A lysine partway along one helix of the target stood at the center of the site, offering a binder both a positive charge and a long hydrocarbon stem to lean against. The target was a clostridial sigma24 homolog, a specialized sigma subunit of RNA polymerase, or possibly one domain of it. Every structure and outcome here was computed, so the verdicts reflect predictions rather than measured affinities.

Target sequence: MWQDLYKAAFYYLLKLGVPQADAEDIAQEALLSTYLNLDGIQEGKLKAYVLTAARNKYTDYLRKTKKDVAVSIINVFPQSTFSEFQQIENKEVIKKAVNRLTLNEQKLFYLKFILEMSNEEISSYLKTNSNTVKTMVWRLRKKLKEYLKEEEKS

The starting design was a 90-residue minibinder with two helices on the target: GELEKEAEEVLEKEKATAAKIIKLMDKLWKAQQALKKVKAEVGEDNDEDPEVKALKKEIMSLKMQIAPLLDILMDLDDEDEKLIEEIEAQ

Structure prediction before any mutation:
Amino acid sequence: MWQDLYKAAFYYLLKLGVPQADAEDIAQEALLSTYLNLDGIQEGKLKAYVLTAARNKYTDYLRKTKKDVAVSIINVFPQSTFSEFQQIENKEVIKKAVNRLTLNEQKLFYLKFILEMSNEEISSYLKTNSNTVKTMVWRLRKKLKEYLKEEEKS
Amino acid sequence: GELEKEAEEVLEKEKATAAKIIKLMDKLWKAQQALKKVKAEVGEDNDEDPEVKALKKEIMSLKMQIAPLLDILMDLDDEDEKLIEEIEAQ
């Protein structure tokens, strides 16, 4: 019974394209969840429960993988990008703060702080004037200072 | 299902775009270090030096290649999040 349920979850995840080592871990977590909730599962519904648990763990996997991609880009750049704020060694904290920004604010963050473009270079790229970029960067710095303090306390 | 397959495809495009960005960022870093070295040799204010001019052009070219890839990555990330939300809503 339990071995068949594991295989059902594992092969479902492999079919989705999940790497084998990750699929093994996710299937094990799905089985553990099923075992811990066994008293609440109707007889004959055990396989459906296991596959639902695997699907939920799968969406967690997708979101984690997306975060890892974003962090990989931040990890390539110098760690002291925000030297005037506070030394931040955990780039996951930086990523969490950046994720709270709007999409346009995130684009500005990468142009200004990761690529280290001047306000003039950014204004040329965005086809706007330098004073507008200066204001946008000032507001971005203020938001980032606040978000970084909040994420560091977590 | 079809949503899960689509989400994996978008995620693979994200990884590929990120890999391109990282490769270009390595070139950018090396060009920036080369510029610092040349300026130490010819003087910090010698912007007329041909090697300084060439390195500044290379650095700007790399930034202009990376910037649109960042736009693409952000659009892919937004698309993938919507697909994940649809999967959860099933």

Binder helix 1 ran from the target's Leu16 and Tyr58 past Ile73 and Val76 to Pro78. Helix 2 returned over Tyr125, Leu115 and Tyr110 to the central Lys66 and nearby Arg63. Each variant was built on and compared with the best design so far, called the reference. All mutations were in the binder, and residues named as contacts belong to the target.

The first variant changed tryptophan 29 to phenylalanine and methionine 74 to phenylalanine. Trp29 had rested on Pro78, and Met74 on Leu103, Gln106, Lys107 and Tyr110. Predicted binding was flat against the starting design, which remained the reference. Both new rings kept the same partners, suggesting that these spots accepted more than one large hydrophobic side chain.

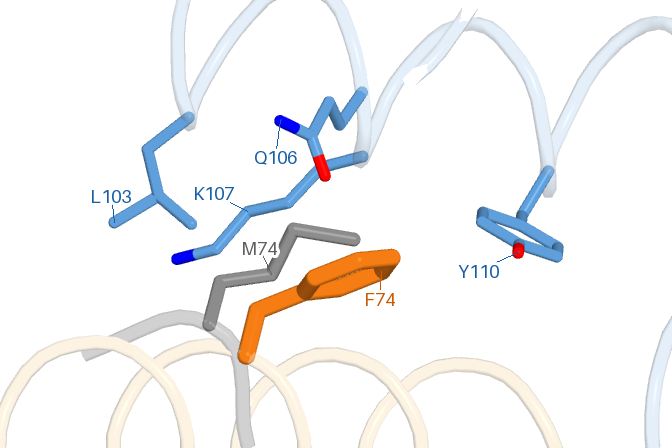
Methionine 74 to phenylalanine beside Leu103, Gln106, Lys107 and Tyr110, with the old side chain gray, the new one orange and target residues blue. Dashes in these pictures mark polar contacts in a single prediction; the text goes by what most predictions agree on, which may be fewer bonds.

Tryptophan 29 to tyrosine was paired with isoleucine 84 to lysine, replacing the residue on Pro78 and one that lay against Thr59, Leu62 and Arg63. This binder was expected to bind less avidly than the reference. Tyr29 still met Pro78, but Lys84 lost Leu62 and brought a positive charge close to Arg63. Repulsion and poorer packing there were plausible causes, though the tyrosine may have contributed.

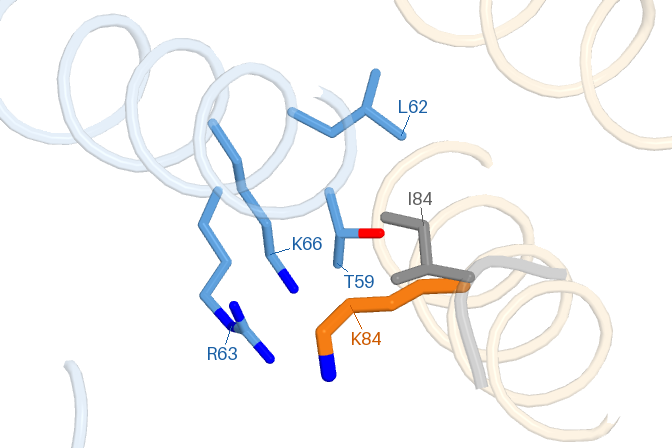
Isoleucine 84 to lysine, with target Thr59, Leu62, Arg63 and Lys66.

Another variant combined glutamate 8 to glutamine with aspartate 80 to leucine. Glu8 had hydrogen-bonded to Tyr58, and Asp80 had lain against Lys66. Given these mutations, the model expected improved binding, and the variant became the reference. Gln8 kept Tyr58 and added Leu16, Gly17 and Val18, while Leu80 stayed on Lys66. A neutral amide may have settled more easily by that nonpolar stretch, and leucine may have suited the lysine's stem, but their shares could not be separated.

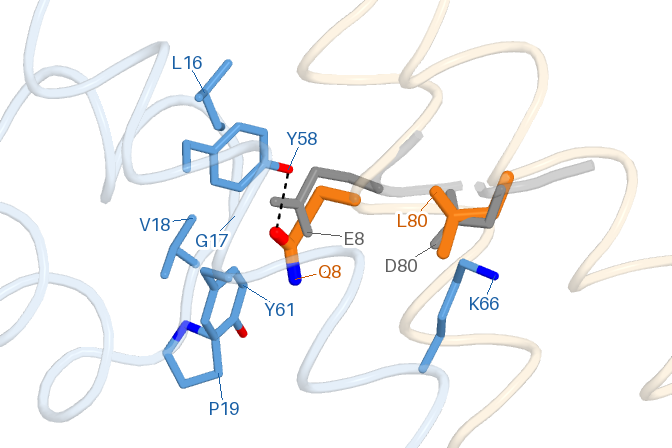
Glutamate 8 to glutamine and aspartate 80 to leucine, with target Leu16 to Pro19, Tyr58, Tyr61 and Lys66.

Glutamine 8 to glutamate came with glutamate 14 to isoleucine, methionine 74 to phenylalanine and aspartate 77 to alanine. Gln8 had spanned Leu16 to Val18 and Tyr58, Glu14 had grazed Lys66 and Val69, Met74 had touched Leu103 and Lys107, and Asp77 had formed a salt bridge with Lys66. In the prediction, this binder gripped the target about as well as the reference, which stayed. Glu8 retained only Tyr58 and Ala77 gave up the bridge, while Ile14 settled on Val69 and Phe74 added Gln106 and Tyr110. Gains and losses may have canceled.

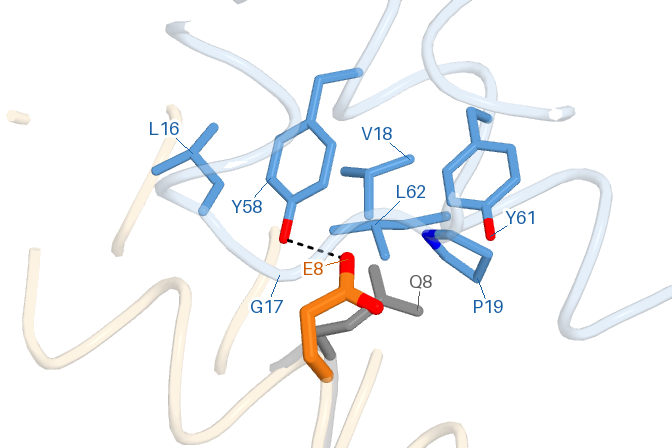
Glutamine 8 to glutamate, with target Leu16 to Pro19, Tyr58, Tyr61 and Leu62.

Glycine 1 to alanine and isoleucine 84 to phenylalanine altered a terminal residue that brushed Leu16 and the side chain on Thr59, Leu62 and Arg63. The pair was predicted to reduce affinity. Ala1 still only brushed Leu16, Phe84 traded Thr59 for Lys66, and the binder's Gln8 lost Leu16 and Gly17. The ring may have fitted poorly, or the alanine may have disturbed the start of helix 1.

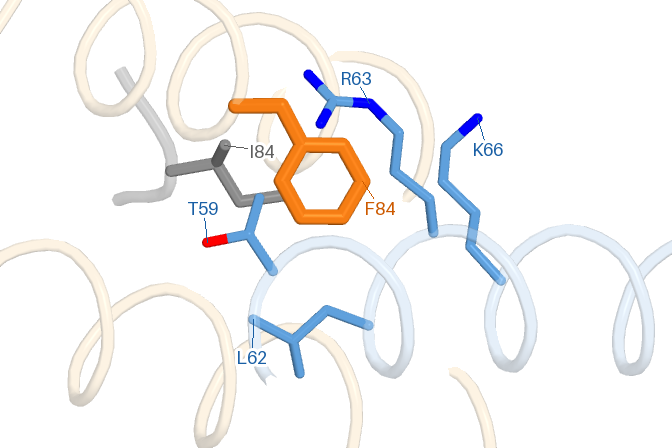
Isoleucine 84 to phenylalanine, with target Thr59, Leu62, Arg63 and Lys66.

Glutamate 14 to serine accompanied isoleucine 66 to lysine. Glu14 had been at the fringe of Lys66 and Val69, and the binder's Ile66 had pressed on Leu115. Computed binding went down relative to the reference. Ser14 hardly reached Val69, the new lysine still lay on Leu115, and the binder's Trp29 lost Pro78. A charge against a leucine was probably unfavorable, although serine's weaker helix preference could also have mattered.

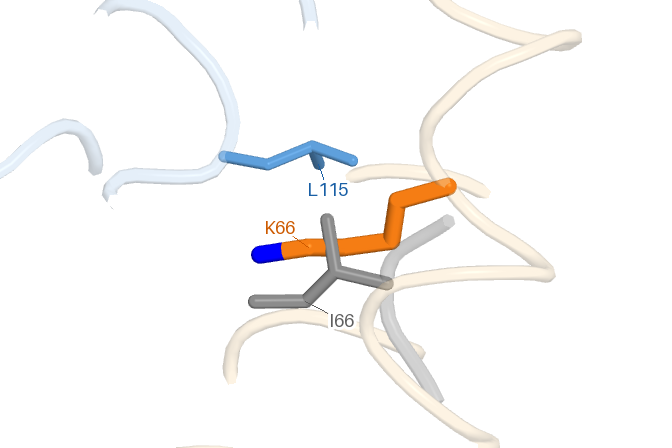
Binder isoleucine 66 to lysine, beside target Leu115.

Glutamate 14 to isoleucine and aspartate 77 to alanine were then tried by themselves, replacing light contacts with Lys66 and Val69 and a salt bridge to Lys66. The model had this binder holding on about as avidly as the reference, and it was not kept. Ile14 sat on Val69 and Ala77 on Lys66. Either the bridge was worth little or the new packing made up for it.

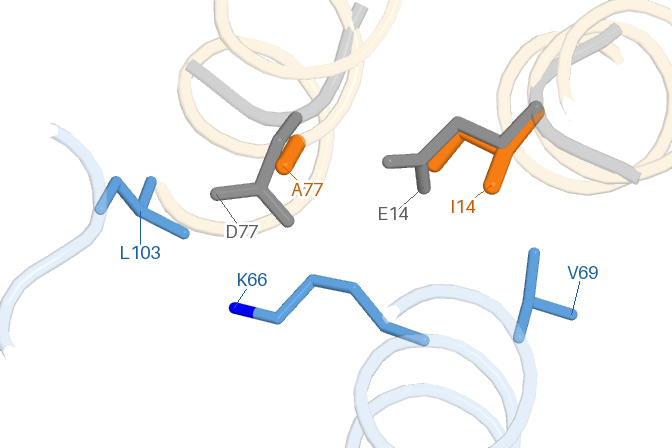
Aspartate 77 to alanine and glutamate 14 to isoleucine, with target Lys66, Val69 and Leu103.

Leucine 11 to glutamate was made with isoleucine 84 to leucine. Leu11 had nestled among Tyr61, Leu62, Thr65 and Lys66, and Ile84 against Thr59, Leu62 and Arg63. With these mutations, expected binding was greatly diminished. Leu84 kept the same partners, whereas Glu11 lost Tyr61 and Lys66. A carboxylate in a largely nonpolar patch was the likelier culprit, though it was not tested alone.

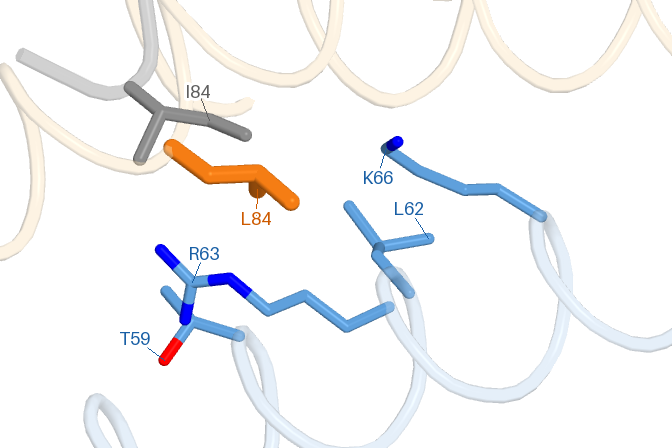
Isoleucine 84 to leucine, with target Thr59, Leu62, Arg63 and Lys66.

Methionine 25 to leucine and aspartate 26 to proline changed neighbors in helix 1. Met25 had contacted Ile73, Val76, Phe77 and Ile114, while Asp26 had no lasting contact. The modelled binder gripped the target better and became the reference. Leu25 held the same hydrophobic cluster, Pro26 reached Val76, and the binder's Gln32 gained a hydrogen bond to the Leu115 backbone and contact with Glu116. Proline often bends a helix, so a small shift may have improved the fit, as might the less flexible leucine.

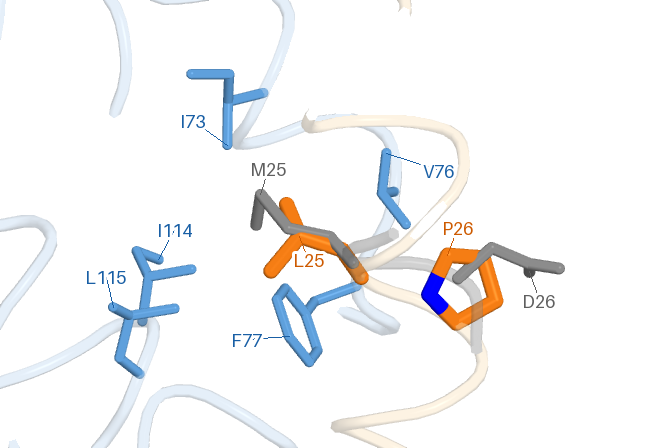
Methionine 25 to leucine and aspartate 26 to proline, with target Ile73, Val76, Phe77, Ile114 and Leu115.

Glutamine 32 to leucine was paired with proline 68 to glutamate. Gln32 had made those contacts with Leu115 and Glu116, and Pro68 had rested on Tyr125. The prediction was affinity-neutral, leaving the reference in place. Leu32 lost the hydrogen bond and only skimmed Glu116, while the backbone of Glu68 hydrogen-bonded to Tyr125. Neither original side chain appeared essential.

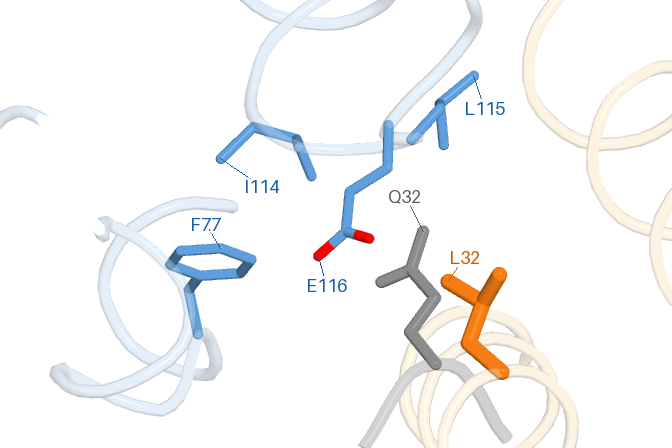
Glutamine 32 to leucine, with target Phe77, Ile114, Leu115 and Glu116.

Alanine 67 to proline came with aspartate 77 to arginine. Ala67 had touched Tyr125 and hydrogen-bonded to it through the backbone, and Asp77 had bridged to Lys66 and touched Leu103. Modelled binding stayed level, and the reference was unchanged. Pro67 added Leu111 and Leu115. Arg77 put a like charge near Lys66 but reached Ala70 and hydrogen-bonded to Gln106, so the new contacts may have offset the repulsion.

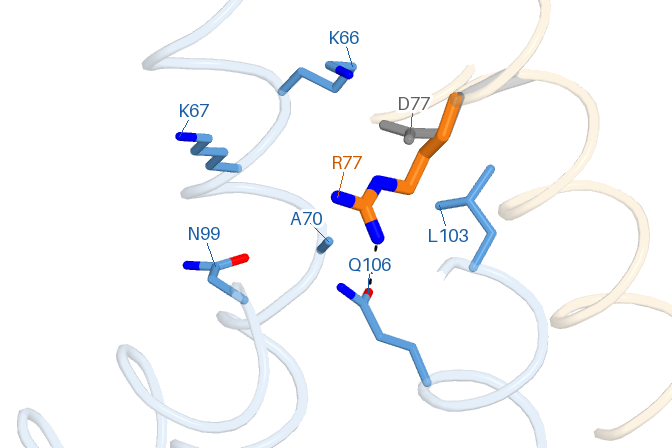
Aspartate 77 to arginine, with target residues including Lys66, Ala70, Leu103 and Gln106.

Glutamine 8 to glutamate and leucine 25 to methionine restored two starting residues. Gln8 had covered Leu16 to Val18 and Tyr58, and Leu25 the cluster of Ile73, Val76, Phe77 and Ile114. This binder was predicted to bind less avidly than the reference. Glu8 again kept only Tyr58, Met25 moved from Ile73 and Val76 toward Leu115, and the binder's Pro26 lost Val76. At least one of Gln8 and Leu25 therefore seemed to matter.

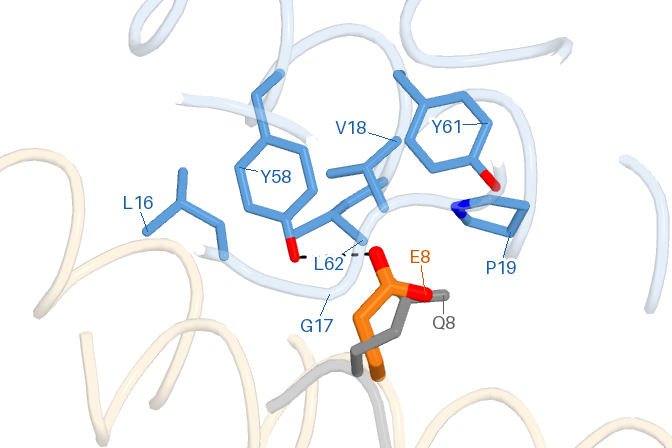
Glutamine 8 to glutamate, with target Leu16 to Pro19, Tyr58, Tyr61 and Leu62.

One variant combined tryptophan 29 to phenylalanine, methionine 74 to phenylalanine, aspartate 77 to glutamate and glutamine 90 to glutamate. Trp29 had lain on Phe77 and Pro78, Met74 on Leu103 alone, and Asp77 on Leu103 and its salt-bridge partner Lys66. Gln90 had scarcely reached Arg55. The model expected improved binding, and this became the reference. Phe29 and Glu77 kept their predecessors' contacts, Phe74 added Gln106, Lys107 and Tyr110, and Glu90 formed a salt bridge with Arg55. The phenylalanine pair had been neutral earlier, which hinted at the acids, but the surrounding design had since changed.

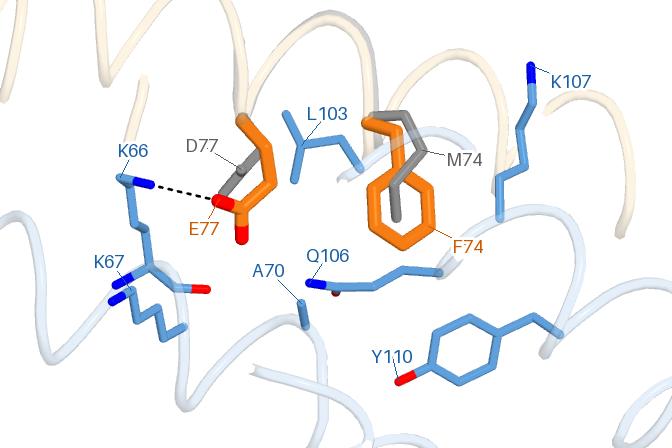
Methionine 74 to phenylalanine and aspartate 77 to glutamate, with target residues including Lys66, Leu103, Gln106, Lys107 and Tyr110.

Alanine 18 to phenylalanine, glutamine 32 to leucine, glutamate 77 to arginine and isoleucine 87 to lysine were made together. Ala18 had grazed Val69, Gln32 had bonded to the Leu115 backbone, Glu77 had bridged to Lys66, and Ile87 had lain on Arg55 and Thr59. The predicted grip was far worse. Phe18 met Val69, Ser72 and Ile73, Leu32 touched Glu116, Arg77 exchanged the bridge for a hydrogen bond to Gln106, and Lys87 lost Thr59 and sat near the positive Arg55. Leu32 and Arg77 had each appeared in neutral variants, so suspicion fell on repulsion at 87 or bulk at 18.

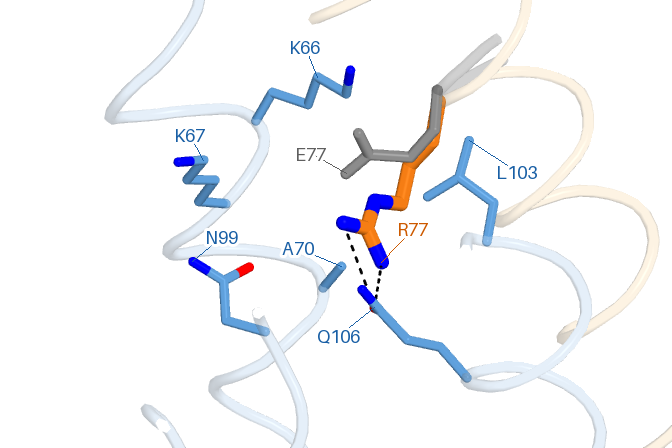
Glutamate 77 to arginine, with target residues including Lys66, Ala70, Leu103 and Gln106.

Lysine 36 to glutamate joined methionine 64 to arginine, glutamate 81 to arginine and glutamate 88 to lysine. Lys36 had brushed Glu116 and Met64 had rested on Tyr125. Glu81 had formed salt bridges with Arg63 and Lys66, and Glu88 with Arg63. The set was predicted to be strongly affinity-reducing. Glu36 and Arg64 made no stable contact, Arg81 only skimmed Lys66, and Lys88 faced Arg63 with a like charge. Reversing the acids opposite this basic patch probably did much of the damage.

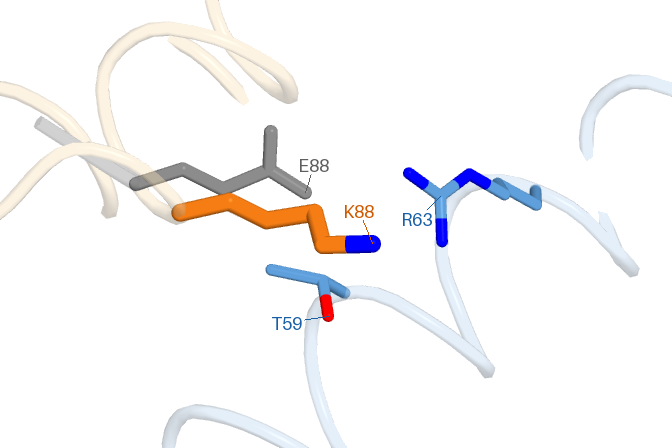
Glutamate 88 to lysine, with target Thr59 and Arg63.

Glutamate 81 to tyrosine and isoleucine 87 to tyrosine replaced the bridging partner of Arg63 and Lys66 and the residue on Arg55 and Thr59. Predicted binding fell against the reference. Tyr87 gained hydrogen bonds to Arg55 and contact with Tyr58, but Tyr81 hardly met Lys66. The added contacts apparently did not repay the lost salt bridges.

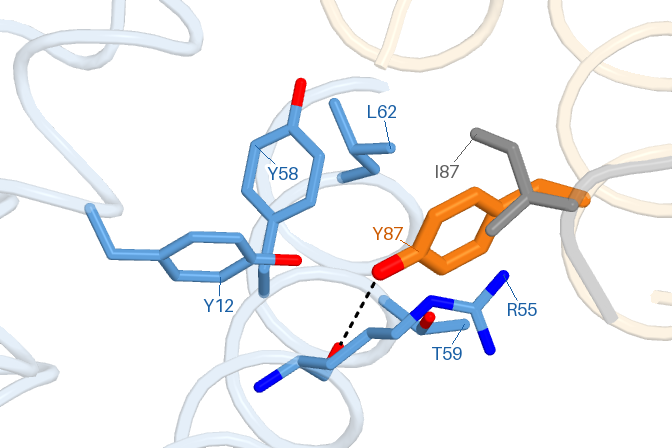
Isoleucine 87 to tyrosine, with target Tyr12, Arg55, Tyr58, Thr59 and Leu62.

Alanine 18 to glutamate was paired with proline 68 to valine, at positions that had only lightly touched Val69 and Tyr125, respectively. This binder was expected to bind less avidly than the reference. Glu18 lay on Val69 and hydrogen-bonded to Ser72, and the Val68 backbone bonded to Tyr125. However, the binder's Glu14 lost Lys66 and Val69, and its Ile22 lost Ile73. A larger residue at 18 may have nudged helix 1 away, though the valine was not ruled out.

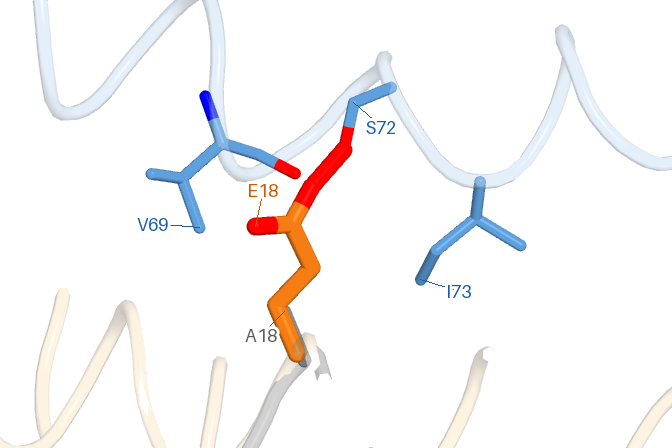
Alanine 18 to glutamate, with target Val69, Ser72 and Ile73.

The best design overall carried Gln8, Leu25, Pro26, Phe29, Phe74, Glu77, Leu80 and Glu90. It was predicted to bind far better than the start, with a confidently modelled interface.

Final sequence: GELEKEAQEVLEKEKATAAKIIKLLPKLFKAQQALKKVKAEVGEDNDEDPEVKALKKEIMSLKMQIAPLLDILFDLEDELEKLIEEIEAE

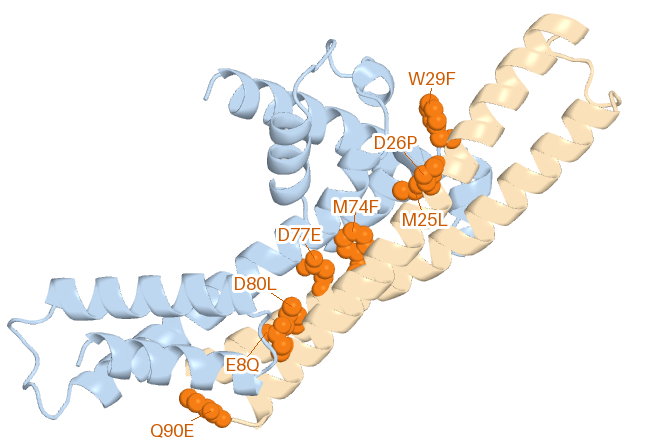
The final complex, with the target pale blue, the binder pale orange and side chains that differ from the start as orange spheres.

The predictions favored a binder that met the target's Arg55, Arg63 and Lys66 with acids, especially at binder positions 81 and 88 and possibly 90. Position 77 was more forgiving, with alanine and arginine both appearing in neutral variants. The hydrophobic contacts came from binder Leu11 by Tyr61, Ile84 by Leu62, Leu25 by Val76 and Ile114, and Ile66 and Leu70 by Leu115. Large nonpolar side chains suited binder positions 29 and 74, and neutral glutamine suited position 8, beside the target's Leu16 and Tyr58.

The predictions disfavored variants with positive residues at binder positions 81, 84, 87 or 88, a charge at 11 or 66, or a larger residue at 18. Every variant that replaced the binder's Glu81 or Ile84 also fared worse. Because mutations always came in groups, these preferences remained inferences about individual positions.